The target is a DUF7793 domain-containing protein from Saprospira, possibly a single domain of it, and the binder is a nanobody. The site spans a helical stretch of the target and neighbouring loops.

Target sequence: MQAKNYQKERIELASCTIYWSYNSAILEQVIHEHYTVQIEDAKEIDQTIARMAVARGQAVYHLADIRQIKGGTVEARRKFSADFPSCVRAVALLVSGAVSRLLGNFLIQLSHADIPIQLFVDREEAIDWLLEQKSKQQ

Starting nanobody: QVQLVESGGGLVQAGDSLRLSCAASGRTSSLVFMGWFRQAPGKERERVASIIVKEGVTDYADSVKGRFTISRDNAKRTLYLQMNTLKPEDTAVYYCAAEDSDGNDYWGQGTQVTVSS

Computed backbone of the complex, before any changes:
Amino acid sequence: MQAKNYQKERIELASCTIYWSYNSAILEQVIHEHYTVQIEDAKEIDQTIARMAVARGQAVYHLADIRQIKGGTVEARRKFSADFPSCVRAVALLVSGAVSRLLGNFLIQLSHADIPIQLFVDREEAIDWLLEQKSKQQ
Amino acid sequence: QVQLVESGGGLVQAGDSLRLSCAASGRTSSLVFMGWFRQAPGKERERVASIIVKEGVTDYADSVKGRFTISRDNAKRTLYLQMNTLKPEDTAVYYCAAEDSDGNDYWGQGTQVTVSS
Repeated sequence: MQAKNYQKERIELASCTIYWSYNSAILEQVIHEHYTVQIEDAKEIDQTIARMAVARGQAVYHLADIRQIKGGTVEARRKFSADFPSCVRAVALLVSGAVSRLLGNFLIQLSHADIPIQLFVDREEAIDWLLEQKSKQQ
Repeated sequence: QVQLVESGGGLVQAGDSLRLSCAASGRTSSLVFMGWFRQAPGKERERVASIIVKEGVTDYADSVKGRFTISRDNAKRTLYLQMNTLKPEDTAVYYCAAEDSDGNDYWGQGTQVTVSS
């Protein structure tokens, strides 16, 4: 009873691109190259995820691609660590170099969320893990 | 477990308004999504309106946008659908639905709405 249209829905924000993939099983977010995420971006991202989820009536298994991120302000990192939209059931953080790995580990260590959050360097492993999280919800 | 009971359906004339209610009982604190679906004879069930319980974010099918409003009274654990400017095309059985944090779906039995021209 998922989306009846298989076409990807793609939303462009100042900070990132967000779209459904894998037959709407995964919500992918790609942070723009060299972007520093501000608190306003963090709020806009949460609102966008919530709207995309409610439009489909679907929980979100979130692939956050931060491989090209420049950073996040203290306020933005605190917000992401403190809460996620209630529709988000798991987060895979896709990282590449030492900077993004340190940022990703920082976000996980400070997270207060009750949902699974994990780092990956391999996109396919991140996707497989998210699909496994989805199957456990059934 | 969650149980959903719809009420408020009936026979009305085109242009009228009607308010549907859905009383939720049981383990309702775990609900993440709620919504209204409808099914007309010979057609597939379609989503009418949805809400994320905690954040209150809503979405509507294009066919009802501007005419229908979904809302929730958290204290009463009741979901509402205010249906204004009703059309014969709105005739259907309306179902209340919910999904909890574990991914379980719950459905009401449905309430008939009939709009005469």

Numbering runs sequentially along each chain, without an antibody scheme. All structures and outcomes here are computed predictions, untested by experiment. Each variant mutates the template, meaning the best nanobody so far.

Problem. Would V32Y+E55M+E99N+D105M change predicted binding relative to the starting template?

Solution. Yes, it is predicted to be far weaker. In the template, Val32 (CDR1) packs on target Cys87, Glu55 (CDR2) hydrogen-bonds to target Ser86, and Glu99 (CDR3) forms a salt bridge with target Arg89; Asp105 only grazes the target. The variant has no reliable pose. Losing those polar partners may matter, but no mutation is isolated.

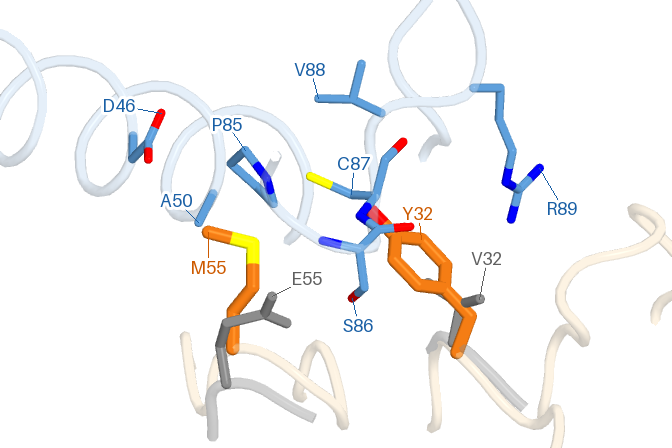
V32Y and E55M overlaid on the template pose near target Ser86 and Cys87, with old side chains gray, new ones orange and target residues blue. Only one of the repeated predictions is pictured each time, with dashes for its possible hydrogen bonds; the text goes by what most predictions agree on, which may be fewer bonds.

Problem. How would binding shift with S101K+N104Q?

Solution. It would probably strengthen. In CDR3, Ser101 only brushes the target, whereas Lys101 hydrogen-bonds through its backbone to target Arg89. Position 104 makes no lasting contact either way, so a better-seated loop at 101 is the likelier explanation. This variant becomes the template.

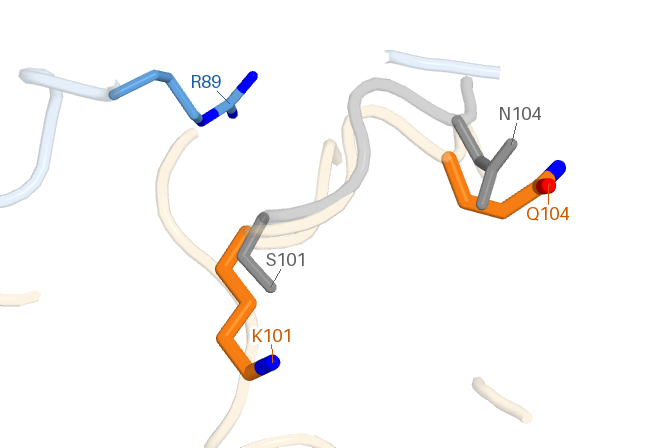
S101K and N104Q with target Arg89.

Problem. Does E99D strengthen or weaken the modelled complex?

Solution. It weakens it. Asp99 keeps the salt bridge to target Arg89 with a shorter side chain, so the contacts do not explain the loss.

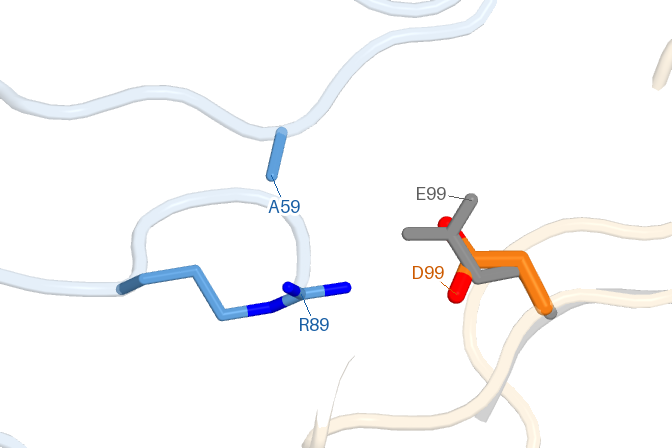
E99D with target Ala59 and Arg89.

Problem. Would K101Y+D102T make the nanobody bind any differently?

Solution. Yes, more weakly, by prediction. Tyr101 keeps the backbone bond to target Arg89, and position 102 stays peripheral, but binder Val32 loses its packing on target Ser86. The bulky ring may shift the pose, though the mutations cannot be separated.

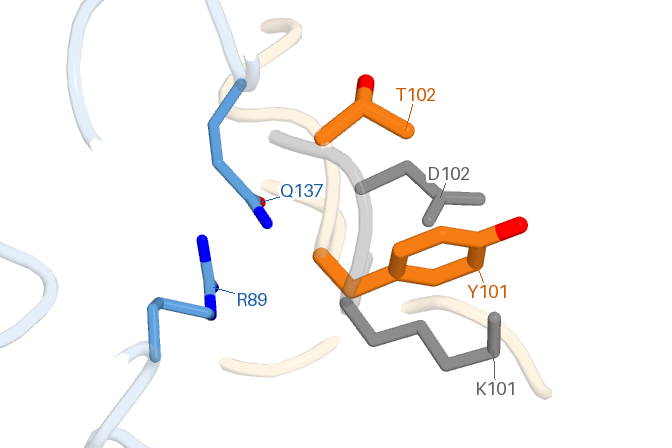
K101Y and D102T with target Arg89 and Gln137.

Problem. What would D100E do to binding?

Solution. It would likely weaken it. The backbone bond from position 100 to target Arg89 disappears, as do binder Glu99's salt bridge and Val32's contact with target Ser86. Binder Phe33 gains packing on target Val54, but in this template the longer acid seems to unseat CDR3.

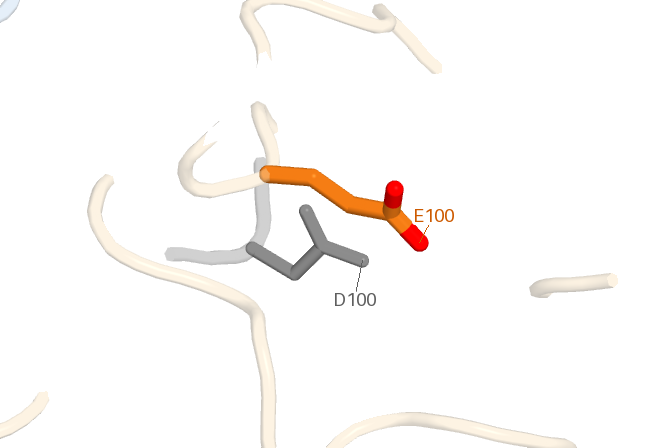
D100E, with no target residue near enough to draw.

Problem. Is the predicted complex stronger or weaker with F33M?

Solution. Much weaker. Phe33 in CDR1 rests on target Ala53, Gln58, Ala59 and Cys87, linking helix and loops. With flexible methionine there is no dependable pose, suggesting that this template relies on the ring.

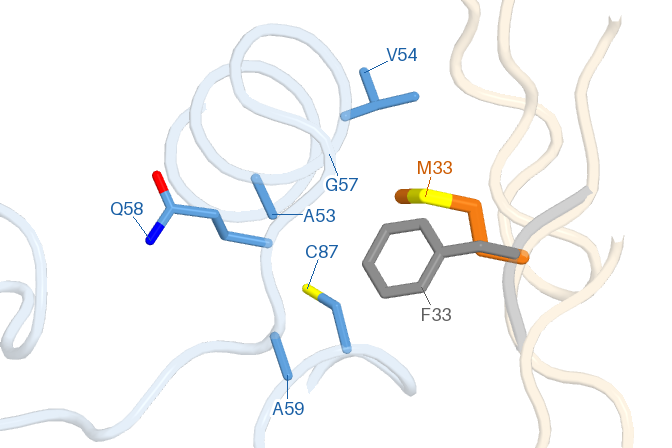
F33M overlaid on the template pose near target Ala53, Gln58, Ala59 and Cys87.

Problem. Would E55G alter binding?

Solution. Yes, it is expected to be far weaker. Glu55 hydrogen-bonds to target Ser86, including its backbone. Glycine has no side chain to do this and may loosen CDR2. No convincing pose remains, which marks Glu55 as a likely anchor.

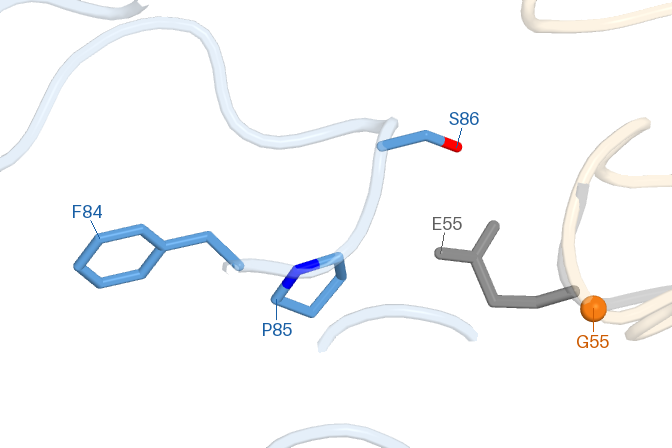
E55G overlaid on the template pose near target Pro85 and Ser86.

Problem. How would binding respond to F33I?

Solution. It would likely weaken sharply, with no settled pose. Isoleucine is hydrophobic, but short and branched, and probably cannot cover the surface from target Ala53 to Cys87 as phenylalanine does.

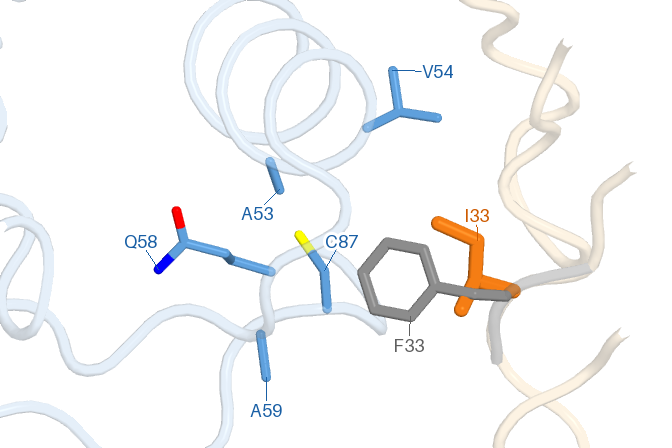
F33I overlaid on the template pose near target Ala53, Ala59 and Cys87.

Problem. Does F33M+V57L+E99D+D102N strengthen or weaken the modelled complex?

Solution. It strengthens it, although F33M and E99D each lost ground alone. Met33 packs on target Ala53, Val54 and Gly57. In CDR2, Leu57 keeps valine's contacts with target Ala50 and Arg51 and also reaches Val54. Asp99 retains the salt bridge, and Asn102 remains peripheral.

Binder Arg47 (framework) and Ser50 (CDR2) gain hydrogen bonds to the backbone of target Ala55 and Val54, respectively, while Lys101 loses its bond to target Arg89. The nanobody seems to settle differently against the helix, in a way that suits methionine, but no single mutation can take the credit. All four are carried forward.

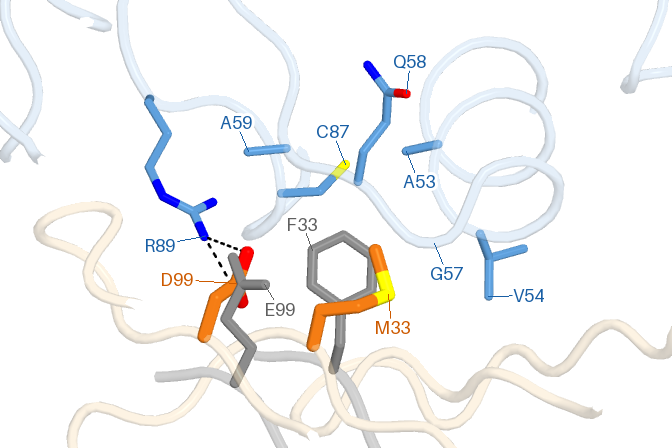
F33M and E99D with target Ala53, Val54, Gly57 and Arg89.

Problem. Would D100F leave binding any different?

Solution. Yes, it is predicted to be stronger. Position 100 keeps its backbone bond to target Arg89, and the ring adds no contact of its own. The gains lie elsewhere: binder Val32 packs on target Cys87, Arg47 packs on target Arg56, and Asp99 bonds to the backbone of target Ala59. The benefit therefore looks indirect. Phe100 joins the template.

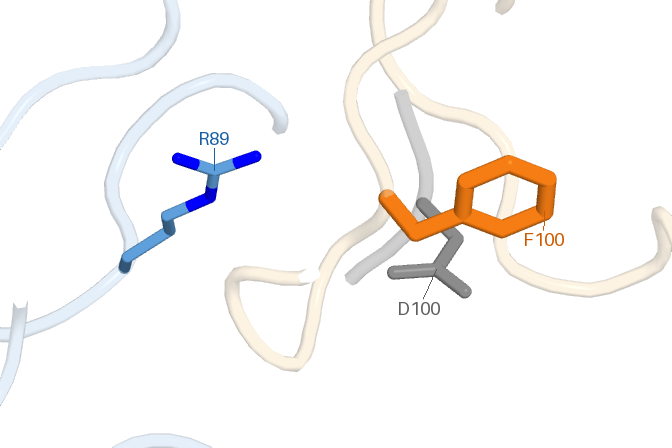
D100F with target Arg89.

Problem. How would binding shift with V32S+K101N?

Solution. It would probably weaken greatly. Ser32 still meets target Ser86 but loses Cys87. Lys101 in this template bonds to the backbone of target Ser86 and Val88 and packs on Ile115; Asn101 reaches none of them. Binder Arg47 and Asp59 also lose contacts. Both mutations remove nonpolar surface, and either could be responsible.

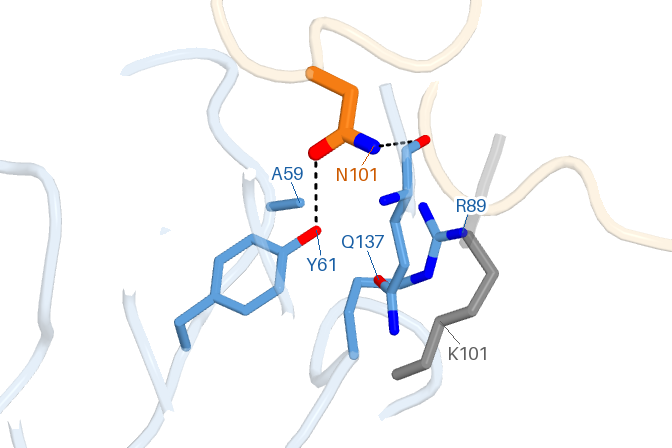
K101N with target Ala59, Arg89 and Gln137, the template overlaid on the variant's pose.

Problem. Does S50M+L57I+T58F+G103E strengthen or weaken the predicted complex?

Solution. It weakens it greatly, leaving no trustworthy pose. Ser50 bonds to the backbone of target Val54, and Leu57 lies along the same helix; Thr58 and Gly103 hardly touch the target. Methionine lacks serine's hydroxyl and may crowd the helix, although the other mutations could contribute.

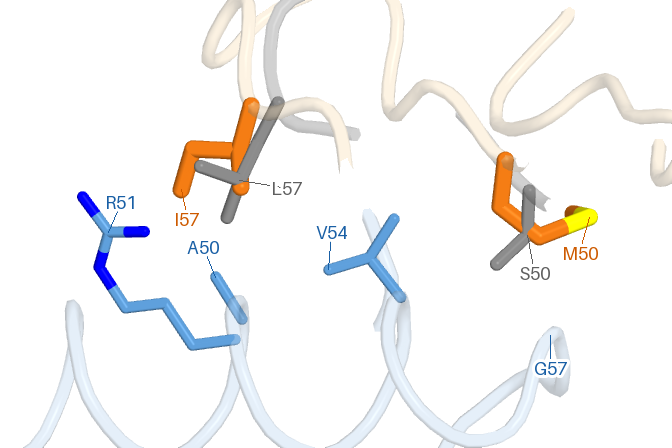
L57I and S50M with target Ala50, Arg51 and Val54.

Problem. Would F100E+Q104E change binding?

Solution. Yes, it is predicted to strengthen. Glu100 keeps the backbone bond to target Arg89, and position 104 still only skims Arg89 and Gln137. Binder Lys101 trades its bond to target Ser86 for a salt bridge with target Asp114, while Ser50 loses some packing. Extra negative charge near the arginine may help. Glu100 hurt an earlier template, so its value apparently depends on its surroundings. Both mutations are kept.

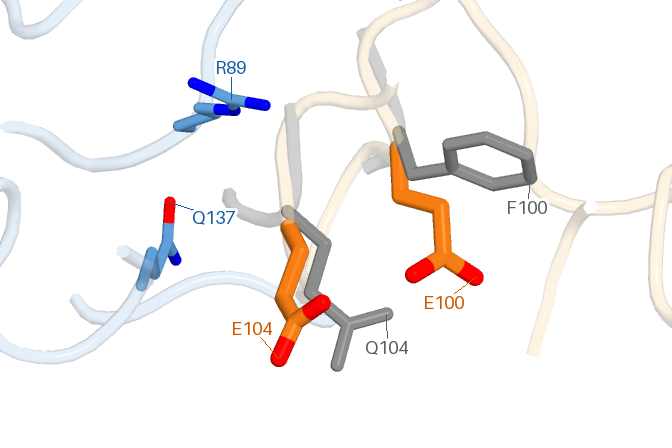
Q104E and F100E with target Arg89 and Gln137.

Problem. What would T58W do to binding?

Solution. It would likely weaken it. Like threonine, tryptophan scarcely touches target Val54. Meanwhile binder Leu57 loses that valine and Lys101 loses target Ile115, so the added bulk seems to disturb existing packing.

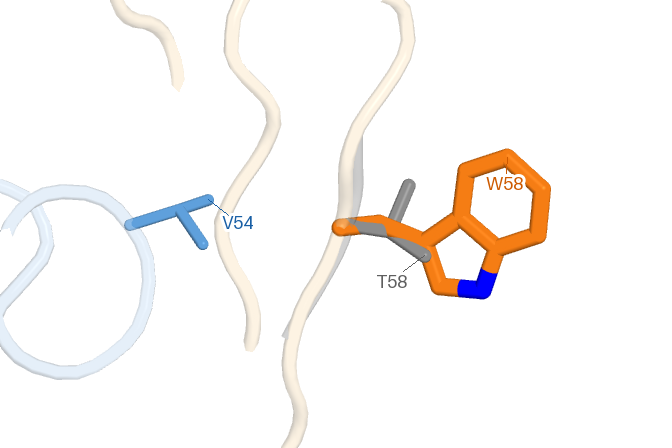
T58W with target Val54.

Problem. Is the modelled complex stronger or weaker with N102D?

Solution. Weaker. Asn102 now hydrogen-bonds to the backbone of target Asp114, whereas Asp102 holds no steady contact. Aspartate lacks the amide's hydrogen-bond donor and may be repelled by the target's acid.

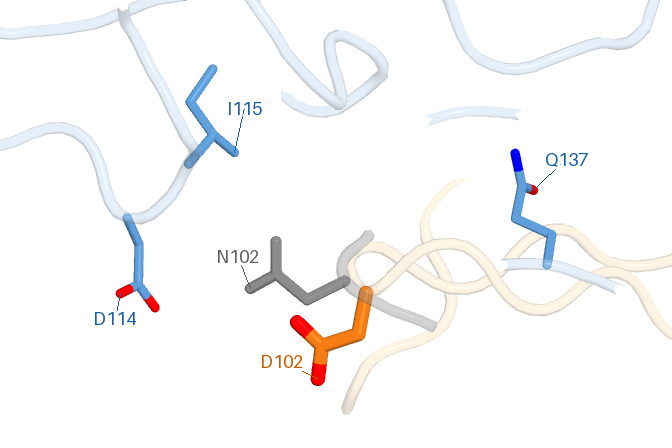
N102D with target Asp114, Ile115 and Gln137.

Problem. Would S50I+L57R+D99A+D105S affect binding?

Solution. Yes, it is expected to be far weaker, with no reliable pose. Ser50 and Leu57 hold the target helix, Asp99 bonds to the backbone of target Ala59, and Asp105 now forms the salt bridge with target Arg89. Arg57 would also bring positive charge beside target Arg51. With so much changed, the cause cannot be pinned down.

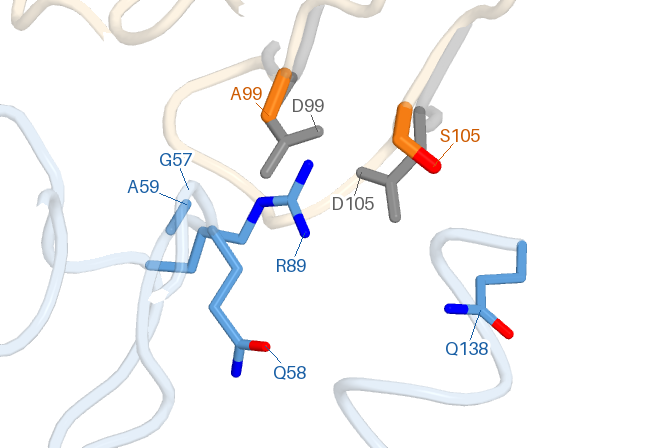
D99A and D105S overlaid on the template pose near target Ala59 and Arg89.

Problem. How would binding shift with D99E+E100D?

Solution. It would likely weaken sharply, despite the unchanged charge. The bonds from 99 to target Ala59 and from 100 to target Arg89 survive, but position 99 stops packing on both. Binder Lys101 exchanges its salt bridge with target Asp114 for a backbone bond to Arg89, while Arg47 loses target Arg56 and Asp59 loses target Gln7. Side-chain length here appears to influence the whole pose.

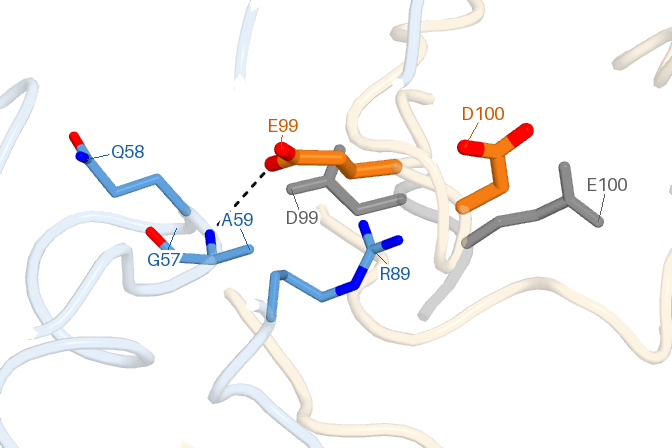
D99E and E100D with target Ala59 and Arg89.

Problem. Does D59E+K101V strengthen or weaken the predicted complex?

Solution. It weakens it greatly, and no credible pose emerges. Binder Asp59 (CDR2) bonds to target Gln7 and packs on Val54 and Ala55, where glutamate may be too long. Valine lacks the charge and reach that Lys101 offers target Asp114 and Ile115. Either mutation could account for the loss.

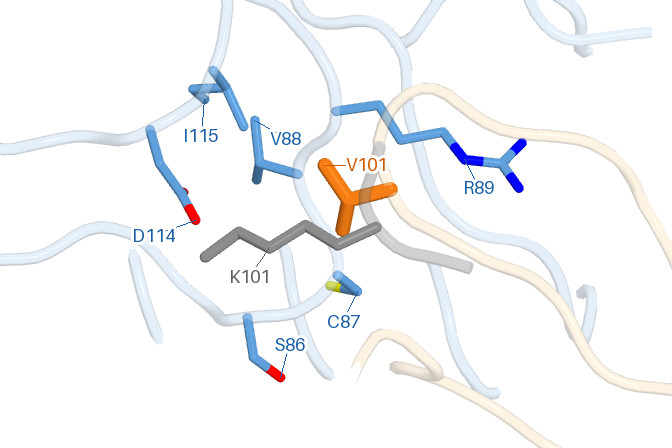
K101V overlaid on the template pose near target Asp114 and Ile115.

The best design is the template formed by F100E+Q104E. Relative to the start it carries F33M+V57L+E99D+D100E+S101K+D102N+N104E, and it is predicted to bind far better, with a confidently modelled interface.

Final nanobody: QVQLVESGGGLVQAGDSLRLSCAASGRTSSLVMMGWFRQAPGKERERVASIIVKEGLTDYADSVKGRFTISRDNAKRTLYLQMNTLKPEDTAVYYCAADEKNGEDYWGQGTQVTVSS

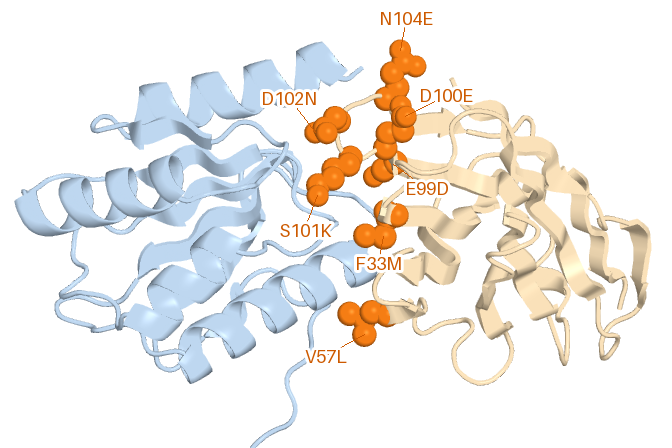
The final complex, with the target pale blue, the nanobody pale orange and side chains that differ from the start as orange spheres.

Against the target helix from Ala50 to Arg56, the predictions favor hydrophobic binder residues Met33, Ile52 and Leu57, with Ser50 and Arg47 bonding to its backbone and Asp59 reaching target Gln7. At target Ser86 and Cys87, they favor a compact nonpolar Val32 and the hydrogen bonds of Glu55. Around target Ala59 and Arg89 they favor an acidic CDR3, with Asp99, Glu100 and Asp105, while target Asp114 suits the long, positive Lys101 and the neutral amide of Asn102.

The predictions disfavor removing the side chain at binder position 55, adding tryptophan at 58 or placing an acid at 102. More tentatively, since these mutations came in groups, they disfavor bulk at 50 and replacing Lys101. Positions 33, 99 and 100 depend on context, and are best judged together with the residues around them.